Nanobody substitutions against a Mucorales ACB domain-containing protein

The target, an ACB domain-containing protein from Mucorales, is modelled as this sequence: MSAIPSHVSERYINSRYNKALNIVQHLSASSSVQPTKEEKLELYALYKQVSHGNVNTPRPGMFDLVGKAKWDAWKNQESMAAIEAKYRYVDLLLRVASEVSVIKGFFD

The starting nanobody is: EVQLVESGGGLVQAGGSLRLSCAASGSIDDILLMGWYRQAPGKQRVVVASIKDNGSTYYSNSVKGRFTISRDNAKNTVYLQMNSLKPEDTAVYYCWLLDELLNSYWGQGTQVTVSS

Computed backbone of the complex, before any changes:
């Protein structure tokens, strides 16, 4: 079941996703507003689903806690279509940046 | 903990060249982006160039055509070849790394001084 509204085109979603990737880099380098650890994992997982599709590596071993968290987050996105993952990435970034009105303006 | 070690800075005459290196070490997972920022005295730190894990590059307008960024993924190392250097390139150059979890790491900086 897609979260994408029926009136939204793939071209629109792709354009917003590309803008979101650039904005995330700027936020990471220079902004006081940062995602939580959980939000970073979800952004990572959606990015991986877009870029690499379903998880395709073995789950990391006992002592790699960060690697297991990343793998589990990516696995949780399994079978999500790339266009759906792009839409959800932008939606999550906007929720993270809810107090930064200029970021919302970049998507309008 | 991630550590970034810059090298290759120094004093060079205008028109000369320098190559900066930055090696990432420590508890690095996958790197999304590596790049270089610079800060001239009394100025804000600004982007110079960056390179993504897929090889895509970005250059600020002030360095396009003169600087080349490249990356050795096996060594987690990024390079900045700086040609045709100008006095206005004088700054502290900082290596920057963004990992796949959007954690940002900075080097201590390396001084580049371009004299006429």
């Amino acid at each position: 079941m897609s979260a994408i509204p029926s009136h939204v085109s793939e071209r629109y979603i792709n354009s917003r996703y590309n803008k979101a990737l650039n904005i995330v880099q700027h936020l990471s380098a220079s902004s006081s507003v940062q995602p939580t650890k959980e939000e970073k994992l979800e952004l990572y997982a959606l990015y991986k689903q877009v870029s690499h599709g379903n998880v395709n590596t073995p789950r990391p071993g006992m002592f790699d806690l960060v690697g297991k968290a990343k793998w589990d987050a990516w696995k949780n996105q399994e079978s999500m279509a790339a266009i759906e993952a792009k839409y959800r990435y932008v939606d999550l970034l906007l929720r993270v940046a809810s107090e930064v009105s200029v970021i919302k303006g970049f998507f309008d | 903990e991630v550590q970034l070690v810059e090298s290759g800075g120094g004093l060079v005459q205008a028109g000369g060249s320098l190559r900066l290196s930055c090696a990432a070490s420590g508890s690095i997972d996958d790197i999304l982006l590596m790049g270089w920022y610079r800060q001239a005295p009394g100025k804000q730190r600004v982007v110079v160039a960056s390179i993504k894990d897929n090889g895509s590059t970005y250059y600020s307008n002030s360095v396009k055509g003169r600087f080349t960024i490249s990356r050795d993924n096996a060594k987690n190392t990024v390079y900045l070849q700086m040609n045709s250097l100008k006095p206005e390139d004088t700054a502290v150059y900082y290596c920057w790394l963004l990992d796949e979890l959007l954690n940002s790491y900075w080097g201590q900086g390396t001084q580049v001084t371009v004299s006429s």

The site is mostly helical. It includes the target's Asn22, Val24, Gln25 and His26, a stretch from Lys40 to His52 containing Tyr44, Tyr47 and Lys48, and Lys70. Residues are numbered sequentially along each chain, without an antibody scheme.

Everything said here about structures and binding comes from computation, with nothing measured. Each step makes substitutions in the nanobody and is compared with the parent, the best design so far.

What does D53F+W96T+E100Y do to the starting design? It is predicted to be very harmful, and the parent stays. No reliable pose emerges. The binder's Glu100 had formed salt bridges with the target's Lys48 and Lys70, which tyrosine cannot make, and its Trp96 had packed against Gln25 and Ala29. Either loss could matter, as could the phenylalanine.

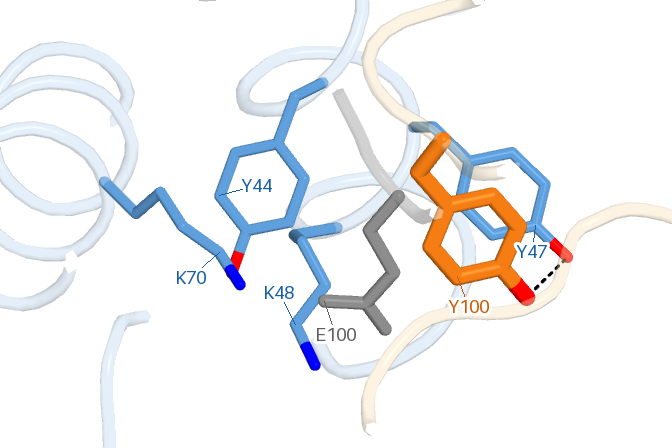
E100Y beside the target's Tyr44, Tyr47, Lys48 and Lys70, with the old side chain gray, the new one orange and target residues blue. These views use one predicted model apiece and draw its polar contacts as dashes; the discussion ignores those that don't recur across predictions.

How does L33T fare in CDR1? It is predicted to be helpful and is carried forward. Leucine packed against the target's Gln25, whereas threonine only grazes it. Reduced contact does not itself explain the gain, but a small polar side chain may suit this polar neighbor better.

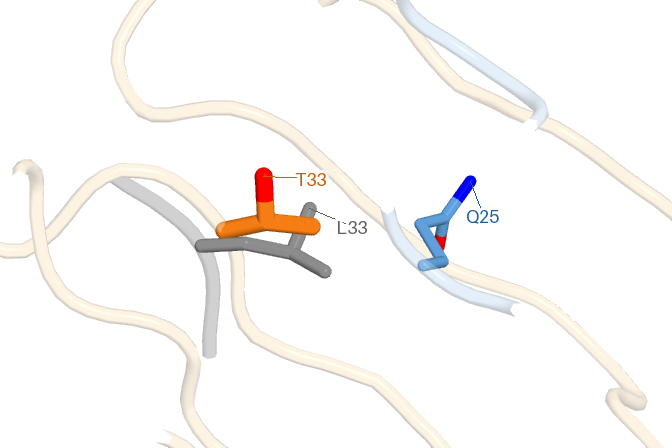
L33T next to the target's Gln25.

What comes of Y58R+L101M? The pair is predicted to be advantageous and joins the parent. In CDR2, Arg58 hydrogen-bonds to the target's Asn22, where tyrosine had no lasting contact. In CDR3, flexible Met101 keeps leucine's packing on the target's Leu41, Tyr44 and Lys70 and also reaches Lys40. Either substitution could be responsible.

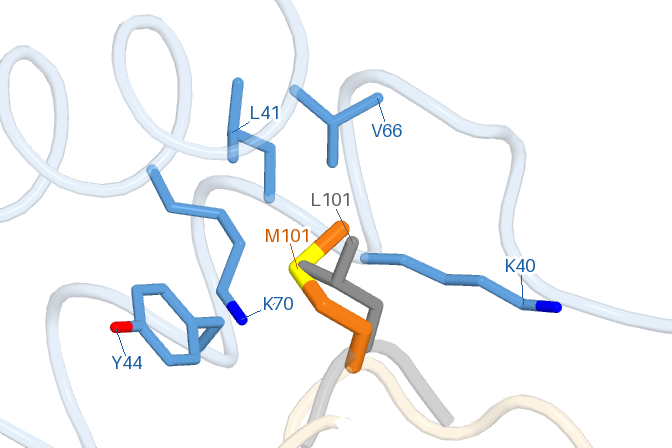
L101M among the target's Lys40, Leu41, Tyr44, Val66 and Lys70.

What happens with L32Y+T33L+S104A? The combination is predicted to be severely damaging and is dropped. The model finds no convincing pose. It enlarges the binder residue lying against the target's Tyr47, reverses the helpful L33T, and removes the hydroxyl of Ser104, which hydrogen-bonded to the backbone of the target's Ser28.

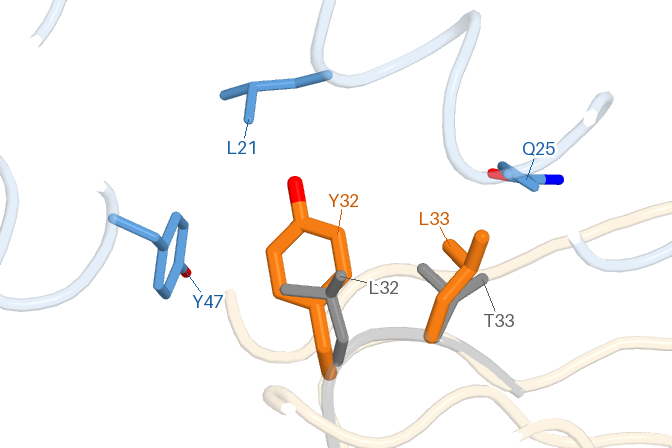
L32Y+T33L laid onto the parent's pose, with the target's Leu21, Gln25 and Tyr47.

And D29H+L102F+N103T? This step is predicted to be very harmful, so the parent stands. His29 loses aspartate's salt bridge to the target's Lys70. Phe102 still packs on the target's Val24 and Lys40, but its backbone hydrogen bond to Lys40 is gone. Position 103 stays marginal, leaving those losses as the likelier causes.

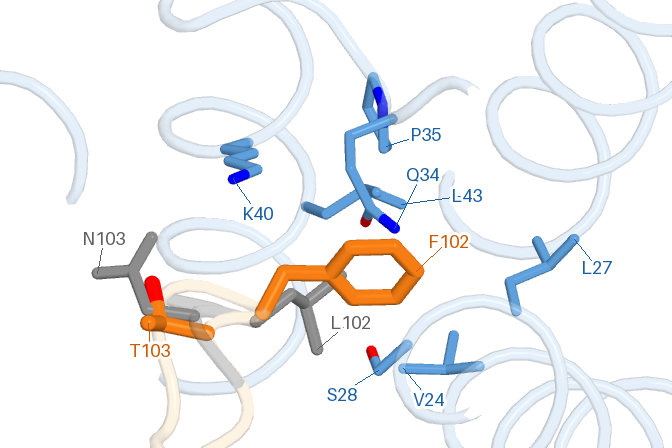
L102F+N103T near the target's Val24, Leu27, Ser28, Gln34, Pro35, Lys40 and Leu43.

Where does L32Y+L98W+L102I lead? It is predicted to be highly damaging and is discarded. No dependable pose is found. The binder's leucines had packed on the target's Tyr47, on Gln25 and Ser28, and on Val24 and Lys40, respectively. Larger rings or altered branching may not fit, though none is tested alone here.

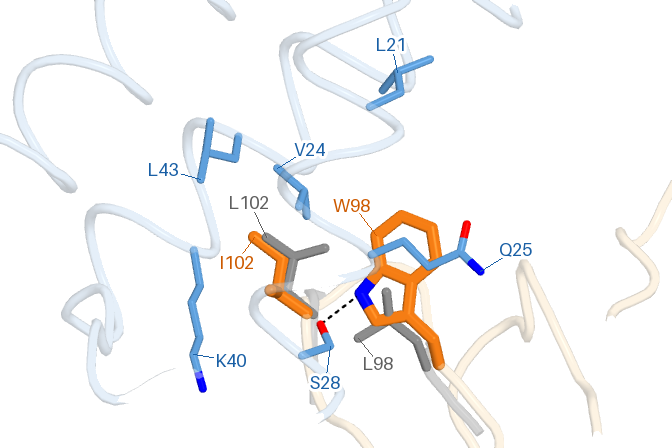
L102I and L98W with the target's Leu21, Val24, Gln25, Ser28, Lys40 and Leu43.

What is the effect of L98V+E100L? The pair is predicted to be tolerated, with no real change, and the parent is retained. Val98 keeps the target's Gln25 but loses Ser28. Leu100 packs on the target's Tyr44, Tyr47 and Lys48, giving up the salt bridge to Lys48. Packing, or new hydrogen bonds elsewhere to Gln25 and His26, may compensate.

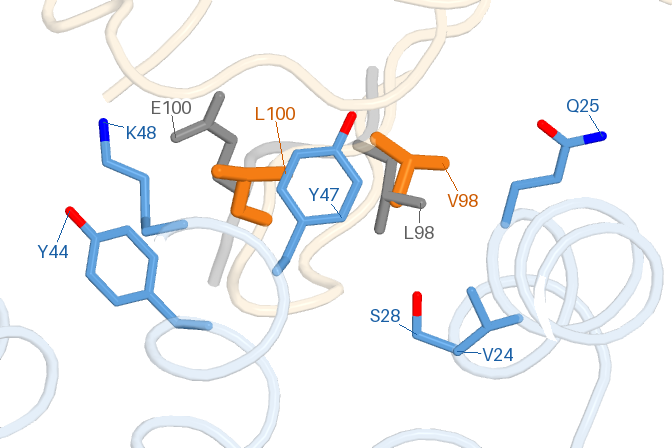
E100L and L98V beside the target's Val24, Gln25, Ser28, Tyr44, Tyr47 and Lys48.

How does the design respond to S50H+K52L+D99T+S104K? The set is predicted to be helpful and becomes the parent. The pose shifts. His50 trades serine's hydrogen bond to the target's Gln25 for one to His26, and packs on both. Leu52 packs on the target's Gln25 and Tyr47, where lysine bonded to Asn22. Lys104 hydrogen-bonds to the target backbone at Gln25 and Leu27 instead of Ser28, while position 99 still has no steady contact. The credit cannot be divided.

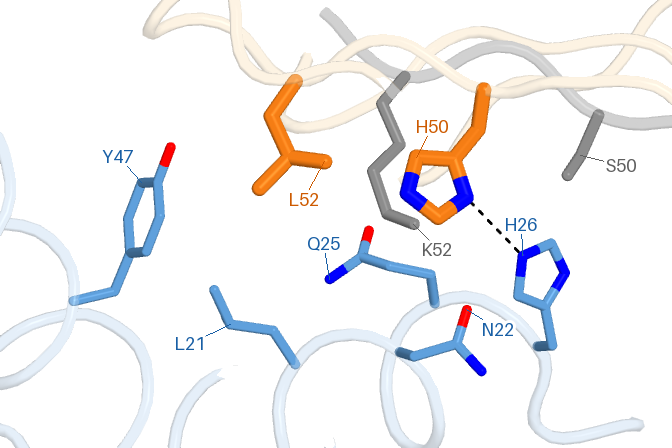
K52L and S50H with the target's Leu21, Asn22, Gln25, His26 and Tyr47.

What does D53E do in CDR2? It is predicted to be very harmful and is not kept. Aspartate hydrogen-bonded to and packed on the target's Tyr47, which glutamate hardly reaches. The pose moves, and the binder's Thr33 and Tyr37 lose their hydrogen bonds to Gln25 and His26. Since the charge is unchanged, the extra length is the likely problem.

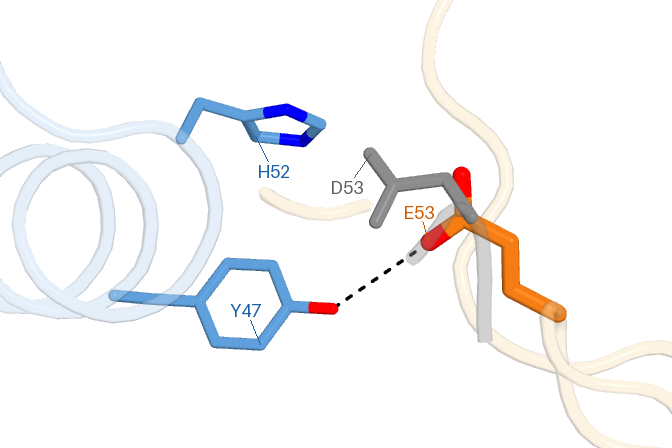
D53E beside the target's Tyr47 and His52.

How about D29N+D30S+L52I? This is predicted to be harmful, and the parent remains. Both binder aspartates formed salt bridges with the target's Lys70, which their neutral replacements cannot do. Ile52 keeps the target's Gln25 but exchanges Tyr47 for Leu21. Lost charge pairing is a plausible cause, though not an isolated one.

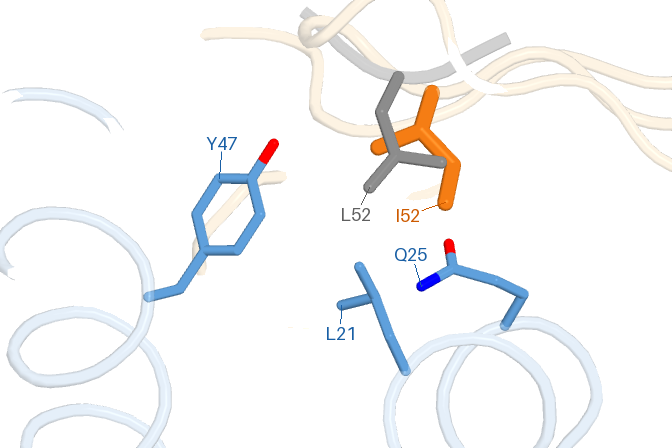
L52I with the target's Leu21, Gln25 and Tyr47.

What follows from M101P? It is predicted to be severely damaging and is set aside. No credible pose remains. Methionine lay against the target's Leu41, Lys40 and Lys70. Proline is probably too short to fill that space, and its ring may distort the CDR3 backbone.

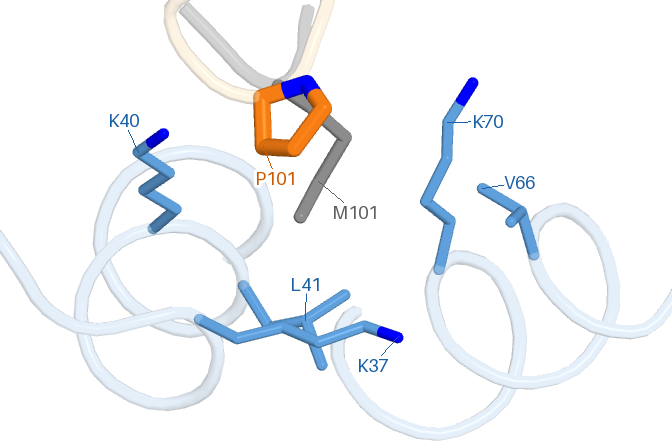
M101P laid onto the parent's pose, with the target's Lys37, Lys40, Leu41, Val66 and Lys70.

What does H50Y+L52I bring? It is predicted to be harmless but no advance, so the parent stays. Tyr50 keeps packing on the target's Gln25 and hydrogen-bonds to Asn22 instead of His26. Ile52 packs on Gln25 and Tyr47 as leucine did, which hints that the aspartate substitutions caused the earlier decline with L52I.

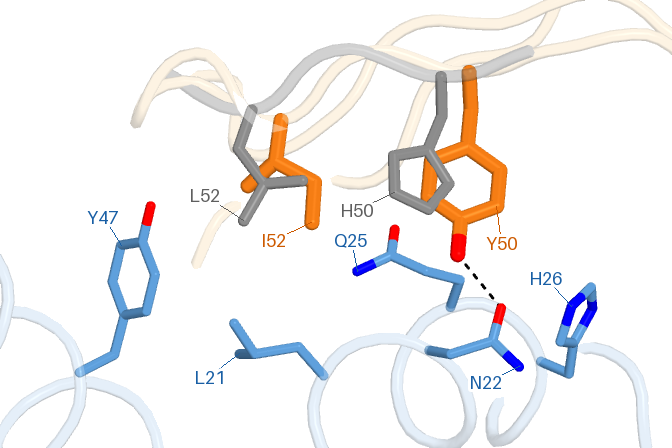
H50Y+L52I near the target's Leu21, Asn22, Gln25, His26 and Tyr47.

How does L32I turn out? It is predicted to be very damaging and is left behind. Isoleucine still packs on the target's Tyr47, but the binder's Asn54 loses its hydrogen bonds to Tyr47 and Ser51, and its Leu52 leaves Gln25. Branching close to the backbone may disturb how CDR1 and CDR2 sit together.

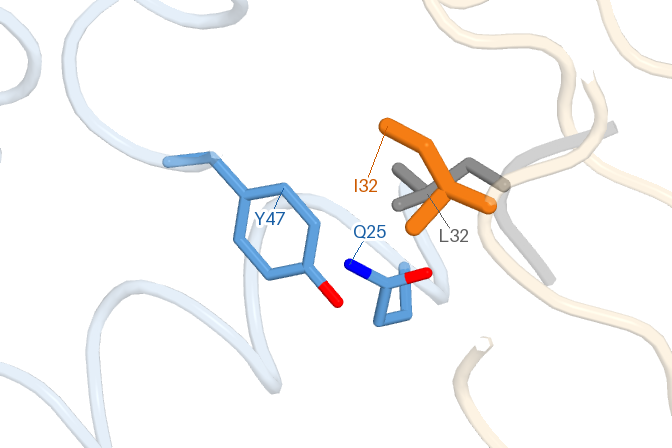
L32I with the target's Gln25 and Tyr47.

What results from H50S+N54T+R58N? These substitutions are predicted to be advantageous and are carried forward. All loosen CDR2's direct contacts: position 50 gives up its hydrogen bond to the target's His26, position 54 those to Tyr47 and Ser51, and position 58 that to Asn22. The binder's Glu100 regains a salt bridge with Lys48, but the contacts do not otherwise explain the gain.

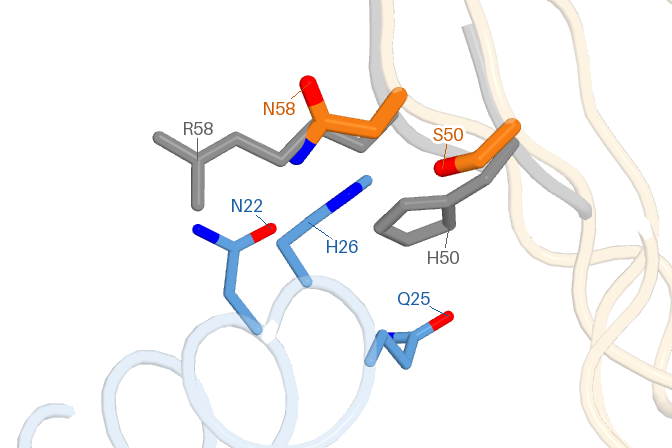
H50S and R58N beside the target's Asn22, Gln25 and His26.

What about T33I+M101A+L102F+K104Q? The step is predicted to be extremely harmful and is abandoned. The model settles on no trustworthy pose. Ile33 lacks a hydroxyl to bond with the target's Gln25, and Ala101 removes most of the side chain that lay against Lys40, Leu41 and Lys70. Positions 102 and 104 may contribute too.

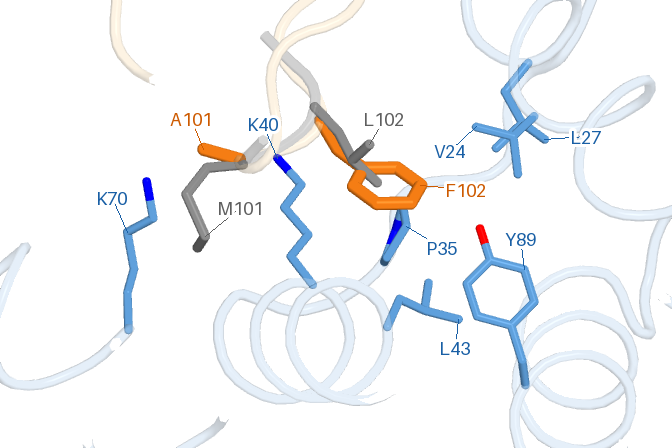
L102F and M101A with the target's Val24, Leu27, Pro35, Lys40, Leu43, Lys70 and Tyr89.

How does D53N+L98I+M101L+K104Q fare? It is predicted to be highly damaging, and the parent is unchanged. Asn53 loses aspartate's hydrogen bonds to the target's Tyr47 and His52, while Ile98 keeps Gln25. Leu101 exchanges the target's Lys40 for Tyr44, and Gln104 bonds to the backbone at Ser28 instead of Gln25 and Leu27. Given D53E, position 53 is a reasonable suspect.

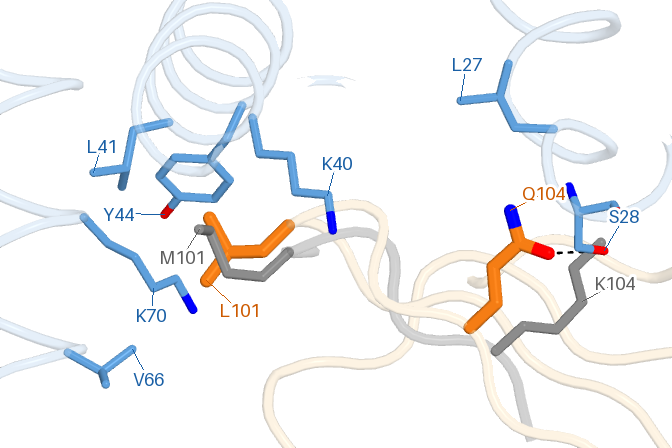
M101L+K104Q near the target's Leu27, Ser28, Lys40, Leu41, Tyr44, Val66 and Lys70.

Which design is best overall? It carries L33T+K52L+N54T+Y58N+D99T+L101M+S104K, with position 50 back to serine. It is predicted to be far better than the start, and its modelled interface is confident. Its sequence is: EVQLVESGGGLVQAGGSLRLSCAASGSIDDILTMGWYRQAPGKQRVVVASILDTGSTNYSNSVKGRFTISRDNAKNTVYLQMNSLKPEDTAVYYCWLLTEMLNKYWGQGTQVTVSS

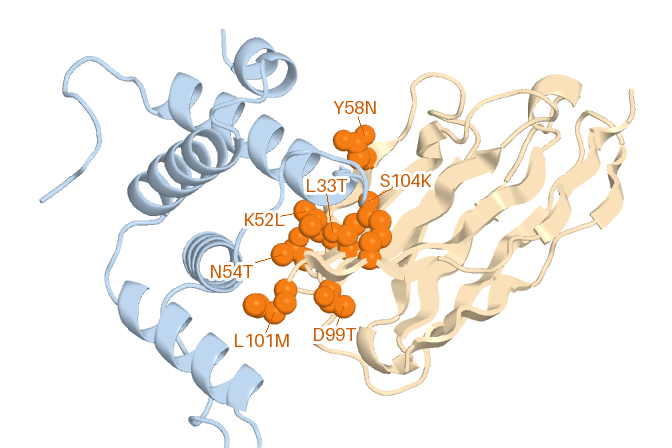
The final complex, with the target pale blue, the binder pale orange and side chains that differ from the start as orange spheres.

What does this target want from a binder? The predictions favor acidic residues facing its lysines: Asp29 and Asp30 toward Lys70, and Glu100 toward Lys48 and Lys70, although leucine at 100 is tolerated alongside L98V. Around the target's Tyr47 they favor Leu32, the short acid Asp53, and leucine or isoleucine at 52.

At the target's Gln25, the modelled interface uses small, polar Thr33, aliphatic Leu98, and Lys104, which reaches the backbone. The binder's Tyr37, Val47 and Trp96 meet His26. Long, flexible Met101 and Leu102 cover the surface formed by the target's Val24, Lys40 and Leu41. Positions 50, 54 and 58 appear to need little direct contact.

The clearest substitutions to avoid are L32I, D53E and M101P, each predicted to be very harmful alone. The predictions also lean against neutralizing the CDR1 aspartates and placing aromatic rings at 32, 98 or 102, though that evidence comes only from combined substitutions.